The binder covered a largely helical surface of a bacterial anti-sigma factor antagonist, where leucine, valine and methionine side chains lay among serines, threonines and a few basic residues. All structures and outcomes described here were computed, and none was measured in a laboratory.

Target sequence: MERISGDNYEIIVLEGRVDQDESEELEAMLNDCLDEGKYNICIDMIDVKHICSSALGVLVAIKRKIKNNQGDIKLIISNDNLLKLFQTTMLDKVFEIYESRRECLATFD

Starting minibinder, 82 residues: DLPLAKLLYNTAFLLILELEGIALADGSDVPKTRELKSEGERVYKASSKRIASSGPAEAIKDIDAAFALFRKYLSKLIKLLQ

Computed backbone of the complex, before any changes:
């Protein structure tokens, strides 16, 4: 799990299986972003094969905190199975989903 | 197929628990349709017995029905949290 900082954005890179342990790391990393006043976040999930419900809950909880600070969490997803998971759970109504880093980052200008 | 149906049900169930936790921590009221969660759980439990008596195809119908109840509840939770 990697954090990349730019001028007006943060990218959190997830890969492989995002299970309970990865969910805790994600929550810690996102809370660090909030503590540093970084409220424009893209979650790069292009190489994610599986994501557990705890990680999805972390994303929802942090999105609510970030919106209170005029920011957002946006997702980068291109895997059809993962897109279907978000659609069937209606999380596609909660998050803006883009296919690339470039598209996601452009939304924060 | 039966493993996929169980996966979708279990994912929705655990997501419901996470979202309910967020709503309660926020002091928000849980939606009046929380009975949908209990009914979905009841329908899912019946599917386990259905496999032995009627086969996997009938059990999938039960699991799909339980999942549909969970989707209705998820919709209400998401609106509450937005």

The binder met this surface with its first and third helices. From helix 1, Leu15, Leu19 and Ile22 supplied nonpolar contacts, Glu18 hydrogen-bonded to the target's Ser54, and Asp26 formed a salt bridge with the target's Arg64. From helix 3, Arg71, Ser75 and Ile78 gathered around the target's Met90. Each round was judged against the baseline, the best design up to that point.

Round 1 put isoleucine in place of Phe67 in the binder's helix 3, and the variant was far superior by the score. Both side chains only grazed the target's Thr88, so direct contact did not explain the gain. Elsewhere, binder Leu8 settled against the target's Lys84, Leu85 and Thr88, while binder Ile22, Ser75 and Gln82 lost contacts. The smaller residue may have let the helices seat differently. Ile67 was carried forward.

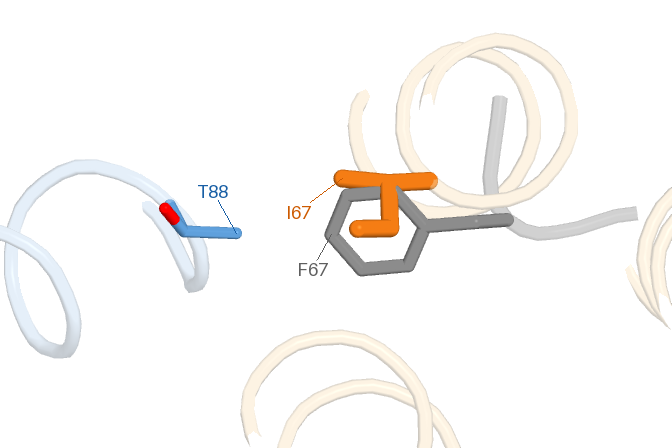
Isoleucine (orange) in place of binder Phe67 (gray), with the target's Thr88 in blue. The close-ups each come from a single predicted structure, whose polar contacts are dashed; only those that persist from model to model count as bonds in the text.

Round 2 tried valine in place of Leu15 in helix 1, which left the score about level. Leucine had lain against the target's Leu56, Thr89 and Leu91. The shorter valine no longer reached Leu56, and binder Glu18 lost its hydrogen bond, although new packing at the target's Gly57 and Val60 may have compensated. The baseline kept Leu15.

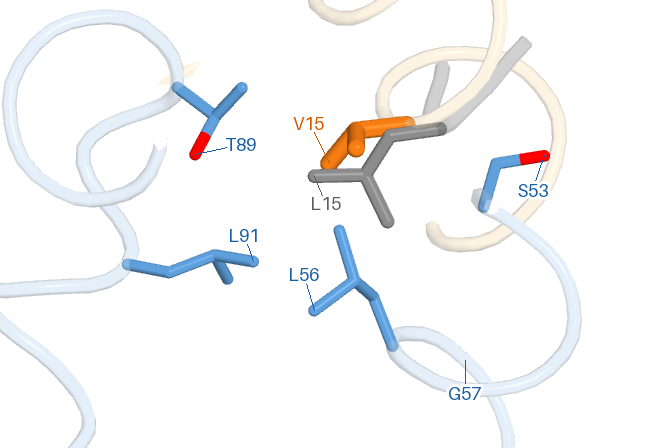
Valine in place of binder Leu15, with target residues including Leu56, Thr89 and Leu91.

In round 3, phenylalanine in place of Leu7 in helix 1 proved neither superior nor inferior. The ring rested on the target's His50, a loop residue that leucine had only brushed. This added contact apparently counted for little, and the substitution was not kept.

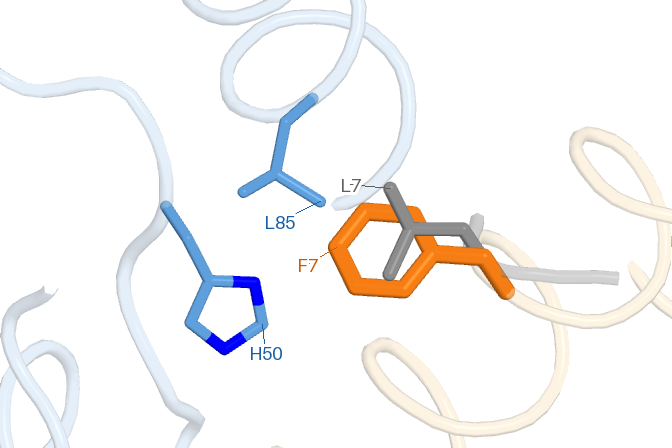
Phenylalanine in place of binder Leu7, with the target's His50 and Leu85.

With valine in place of Asp26 in helix 1, the design of round 4 was inferior by the score. Aspartate had paired its negative charge with the target's Arg64, whereas the uncharged valine scarcely reached that residue. Loss of the salt bridge was the likely cost, and Asp26 stayed.

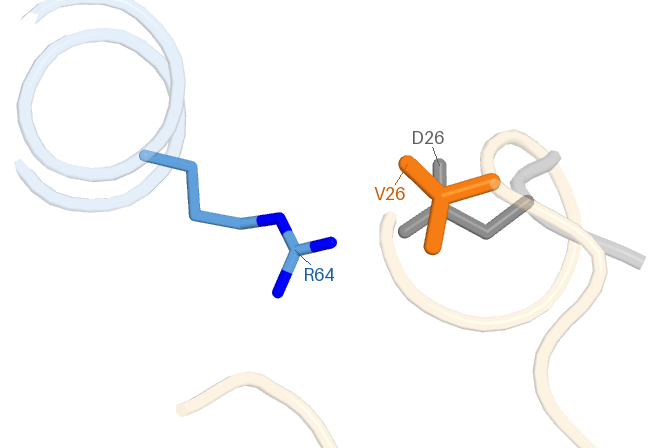
Valine in place of binder Asp26, with the target's Arg64.

Round 5 combined glutamine in place of Leu4 with tyrosine in place of Ala12, both in helix 1. By the score, the pair was far inferior. Gln4 gave up leucine's faint contact with the target's Lys84. Tyr12 hydrogen-bonded to the backbone of target Thr88, where alanine had merely skimmed the neighboring Thr89, but binder Leu8 came away from the target's Lys84, Leu85 and Thr88. The bulky ring may have propped the helix off the surface, though the two effects could not be separated. Neither substitution was retained.

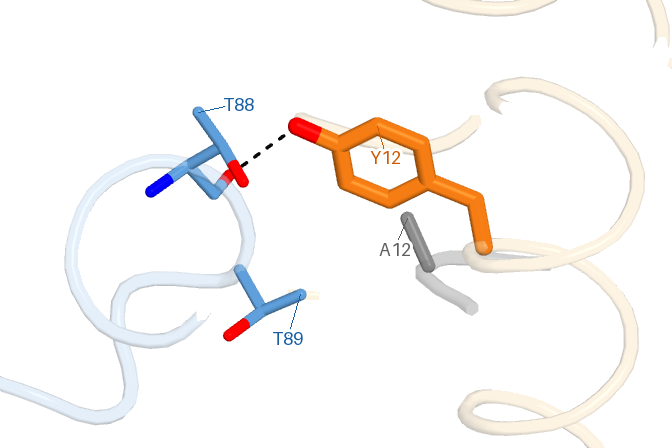
Tyrosine in place of binder Ala12, with the target's Thr88 and Thr89.

Round 6 combined phenylalanine in place of Leu4 with glycine in place of Leu14, again in helix 1, and the result was superior by the score. Phe4 lay against the target's Asn81 and Lys84, covering more surface than leucine had. Binder position 14 made only glancing contact with target Ser53, before and after. Either the added ring or the removed bulk could have helped, and both substitutions entered the baseline.

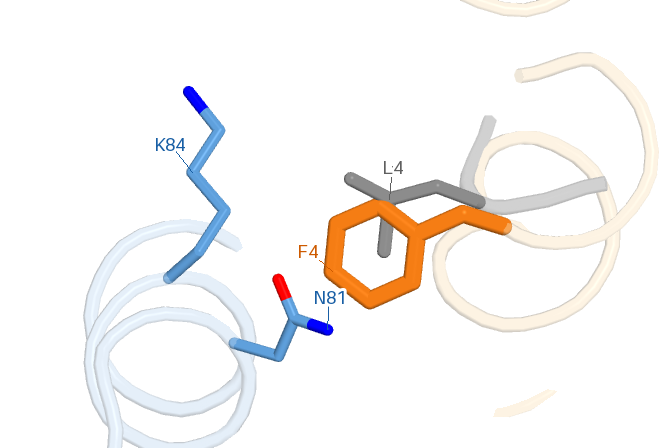
Phenylalanine in place of binder Leu4, with the target's Asn81 and Lys84.

Serine in place of Thr11 in helix 1 made round 7 comparable to the baseline. Both residues leaned on the target's Leu85, which suggested that threonine's extra methyl group was dispensable there. Thr11 remained.

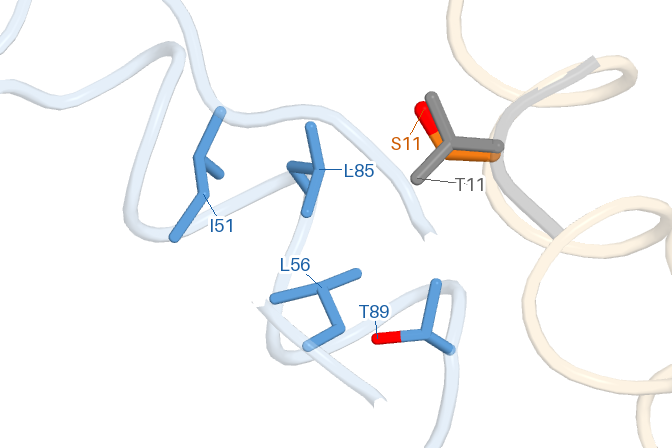
Serine in place of binder Thr11, with the target's Ile51, Leu56, Leu85 and Thr89.

Round 8 introduced isoleucine in place of Asp62 in helix 3, and the score rated it superior. Neither residue had a lasting contact with the target. In helix 1, however, Thr11 and Glu18 now met the target's Ser53, and Ile22 met its Val60. Exchanging a charge for a nonpolar side chain may have adjusted the binder's own packing and so acted indirectly. Ile62 joined the baseline.

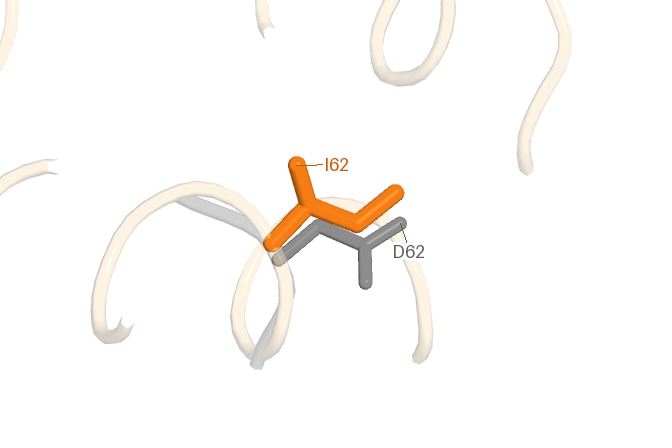
Isoleucine in place of binder Asp62, with no target residue near enough to be drawn.

Round 9 paired glutamine in place of Leu8 with valine in place of Leu15, giving a design inferior by the score. On helix 1, Gln8 gained a hydrogen bond to the target's Thr88 but lost leucine's contact with its Leu85. Val15 kept the same partners as leucine, while binder Glu18 lost its hydrogen bond to target Ser54. A polar amide was plausibly a poor exchange for leucine packed against leucine. The baseline stood.

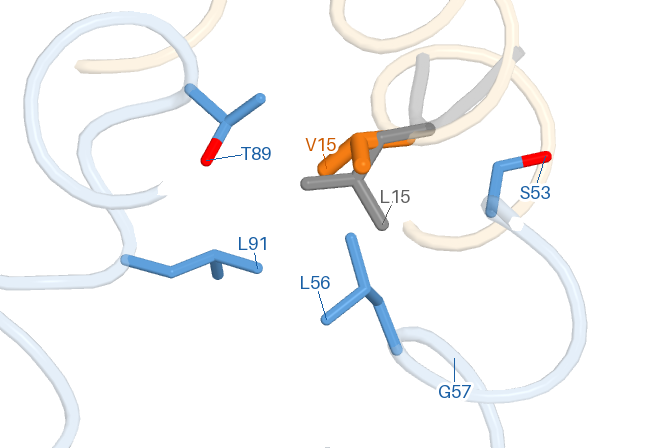
Valine in place of binder Leu15, with target residues including Leu56, Thr89 and Leu91.

In round 10, valine in place of Leu15 was tested alone and scored on a par with the baseline. It held the target's Leu56, Thr89 and Leu91 and also touched Ser53. Binder Glu18 again lost its hydrogen bond, this time without penalty, which pointed to Gln8 as the likely liability in round 9. Valine was not adopted.

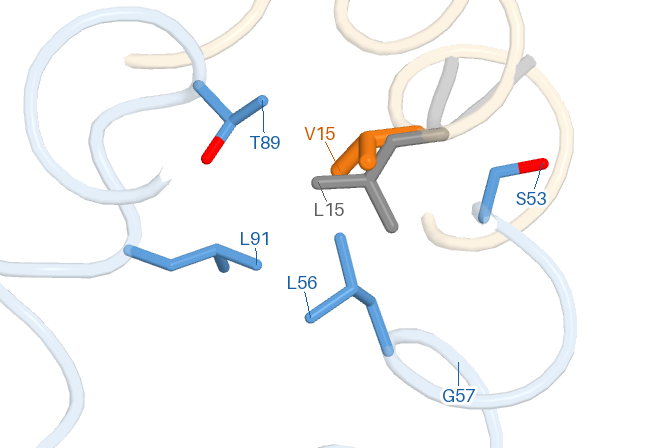
Valine in place of binder Leu15, with the target's Ser53, Leu56, Gly57, Thr89 and Leu91.

Round 11 restored leucine in place of Phe4 in helix 1, with little change in the score. Leucine kept the contact with the target's Asn81 but not with Lys84. The ring thus seemed unnecessary in this background, hinting that binder Gly14 had contributed in round 6, although glycine was never introduced alone. Phe4 stayed in the baseline.

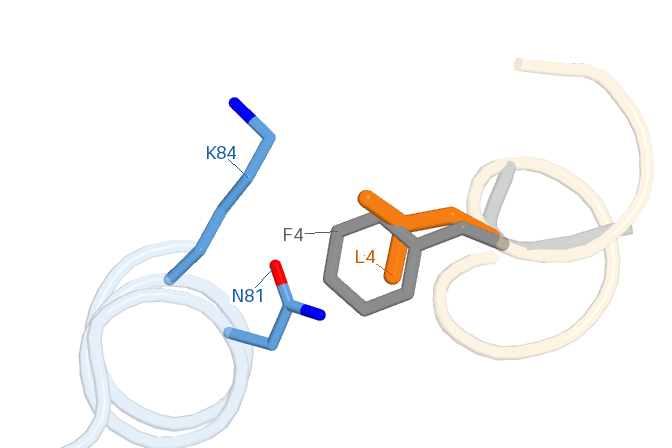
Leucine in place of binder Phe4, with the target's Asn81 and Lys84.

Tyrosine in place of Phe4 and histidine in place of Arg71 came together in round 12, and the binder was inferior by the score. Tyr4 preserved the ring's contacts and added a hydrogen bond to the backbone of target Asn81. On helix 3, Arg71 had bonded to the backbone of the target's Gln87 and lain along Thr88 and Met90, whereas histidine reached only Met90. The shorter reach seemed the likelier cause, though it was not isolated. Both substitutions were dropped.

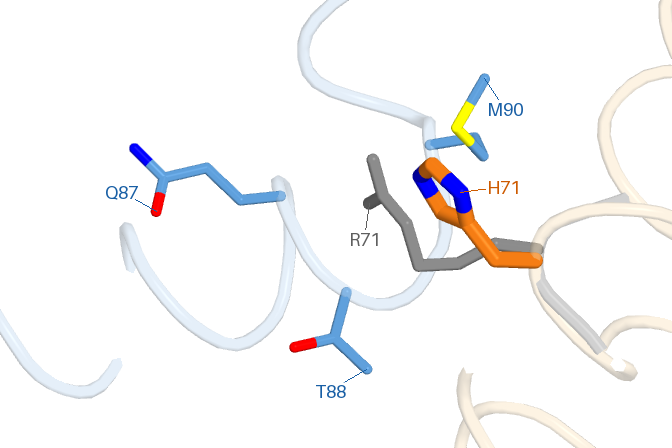
Histidine in place of binder Arg71, with the target's Gln87, Thr88 and Met90.

Round 13 set tyrosine in place of Ala12 and isoleucine in place of Leu15 in helix 1, a combination far inferior by the score. The variant could not be placed reliably on the target, so its contacts were unknown. In the baseline, Ala12 had sat near the target's Thr88 and Thr89, with Leu15 against its Leu56, Thr89 and Leu91. Crowding by tyrosine would fit both this round and round 5, but isoleucine might also have contributed. The baseline was unchanged.

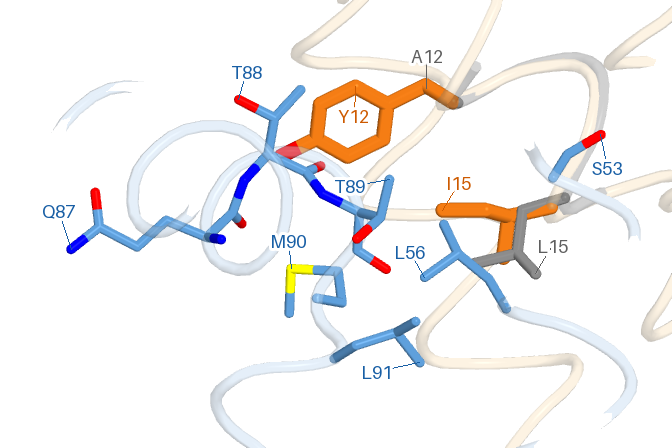
Tyrosine in place of binder Ala12 and isoleucine in place of Leu15, overlaid on the baseline's pose, with target residues including Leu56, Thr88, Thr89 and Leu91.

For round 14, lysine in place of Ser38 in helix 2 gave an essentially equivalent score. Neither side chain engaged the target consistently, so the new charge presumably had no partner across the interface. Ser38 was retained.

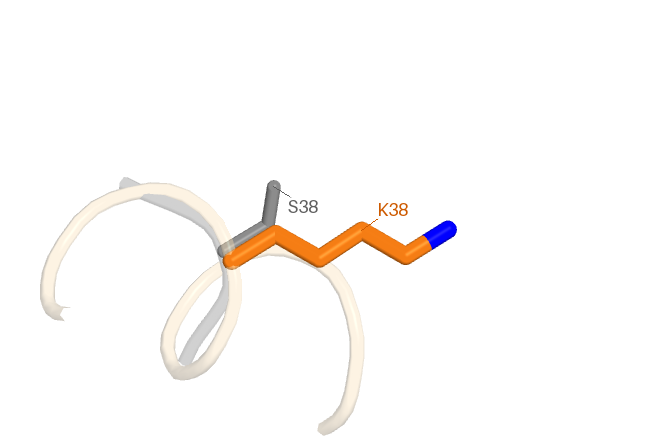
Lysine in place of binder Ser38, with no target residue near enough to be drawn.

Round 15 put glutamine in place of Phe4 in helix 1, and the score hardly moved. The ring's packing against the target's Asn81 and Lys84 dwindled to a light touch on Asn81. This tolerance strengthened the case against binder Tyr12 in round 5, where Gln4 had also been present. The baseline kept phenylalanine.

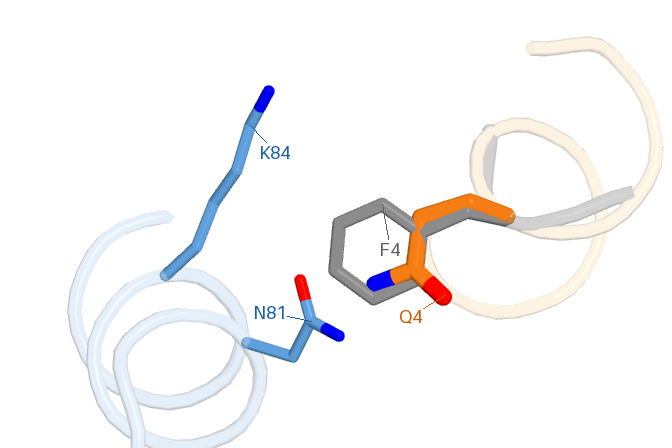
Glutamine in place of binder Phe4, with the target's Asn81 and Lys84.

In round 16, isoleucine in place of Leu19 in helix 1 and leucine in place of Arg71 in helix 3 were together far inferior by the score. Ile19 lost leucine's hold on the target's Val60. Leu71 still met the target's Thr88 but lost Met90 and the hydrogen bond to Gln87. Binder Phe4 and Leu8 also shed contacts, although Ser75 picked up target Met90. Disturbing both helices may have shifted the whole binder, and neither substitution could be blamed alone. Both were discarded.

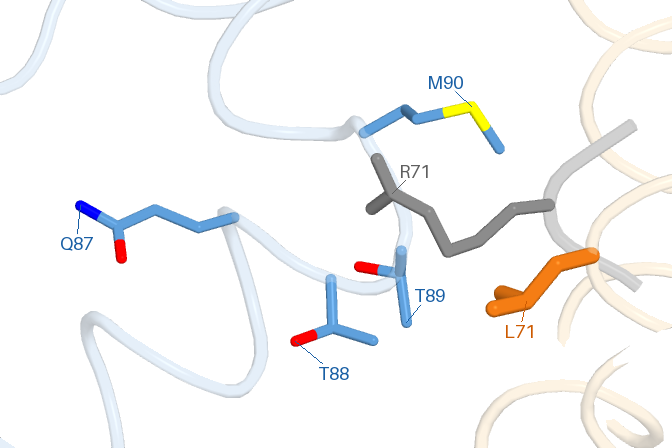
Leucine in place of binder Arg71, with the target's Gln87, Thr88, Thr89 and Met90.

The best design overall was that of round 8, carrying Phe4, Gly14, Ile62 and Ile67. It was far superior to the start by the score, and its interface was predicted with confidence.

Final sequence: DLPFAKLLYNTAFGLILELEGIALADGSDVPKTRELKSEGERVYKASSKRIASSGPAEAIKIIDAAIALFRKYLSKLIKLLQ

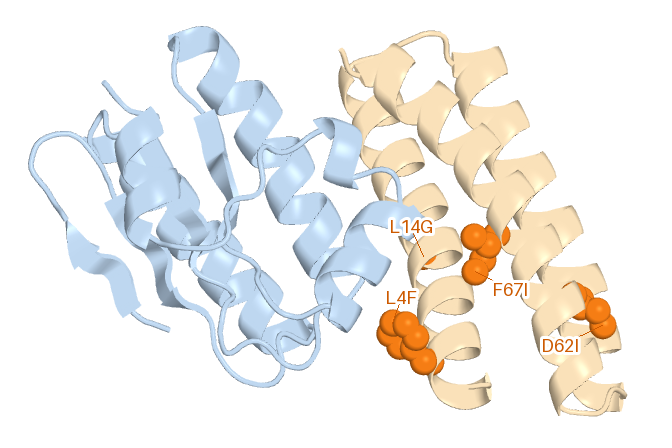
The final complex, with the target pale blue, the binder pale orange and side chains that differ from the start as orange spheres.

Against this target, the predictions favored a nonpolar stripe along binder helix 1. Leucine at position 8 covered the target's Leu85, leucine or valine at 15 met its Thr89 and Leu91, and binder Leu19 and Ile22 lay over target Val60. On helix 3, Leu74 and Ile78 covered target Met90 and Leu81 met target Arg64, though these were never varied. The favored polar residues were aspartate at 26, opposite target Arg64, and probably arginine at 71, long enough to reach the backbone of target Gln87. Isoleucine was preferred at binder positions 62 and 67, apparently for indirect reasons, while positions 4, 7, 11 and 38 tolerated the single substitutions tried.

The predictions disfavored removing the charge at binder position 26, and they went against variants with a polar residue at 8, a bulky ring at 12 or a shorter side chain at 71. A new hydrogen bond did not rescue any variant that gave up existing packing.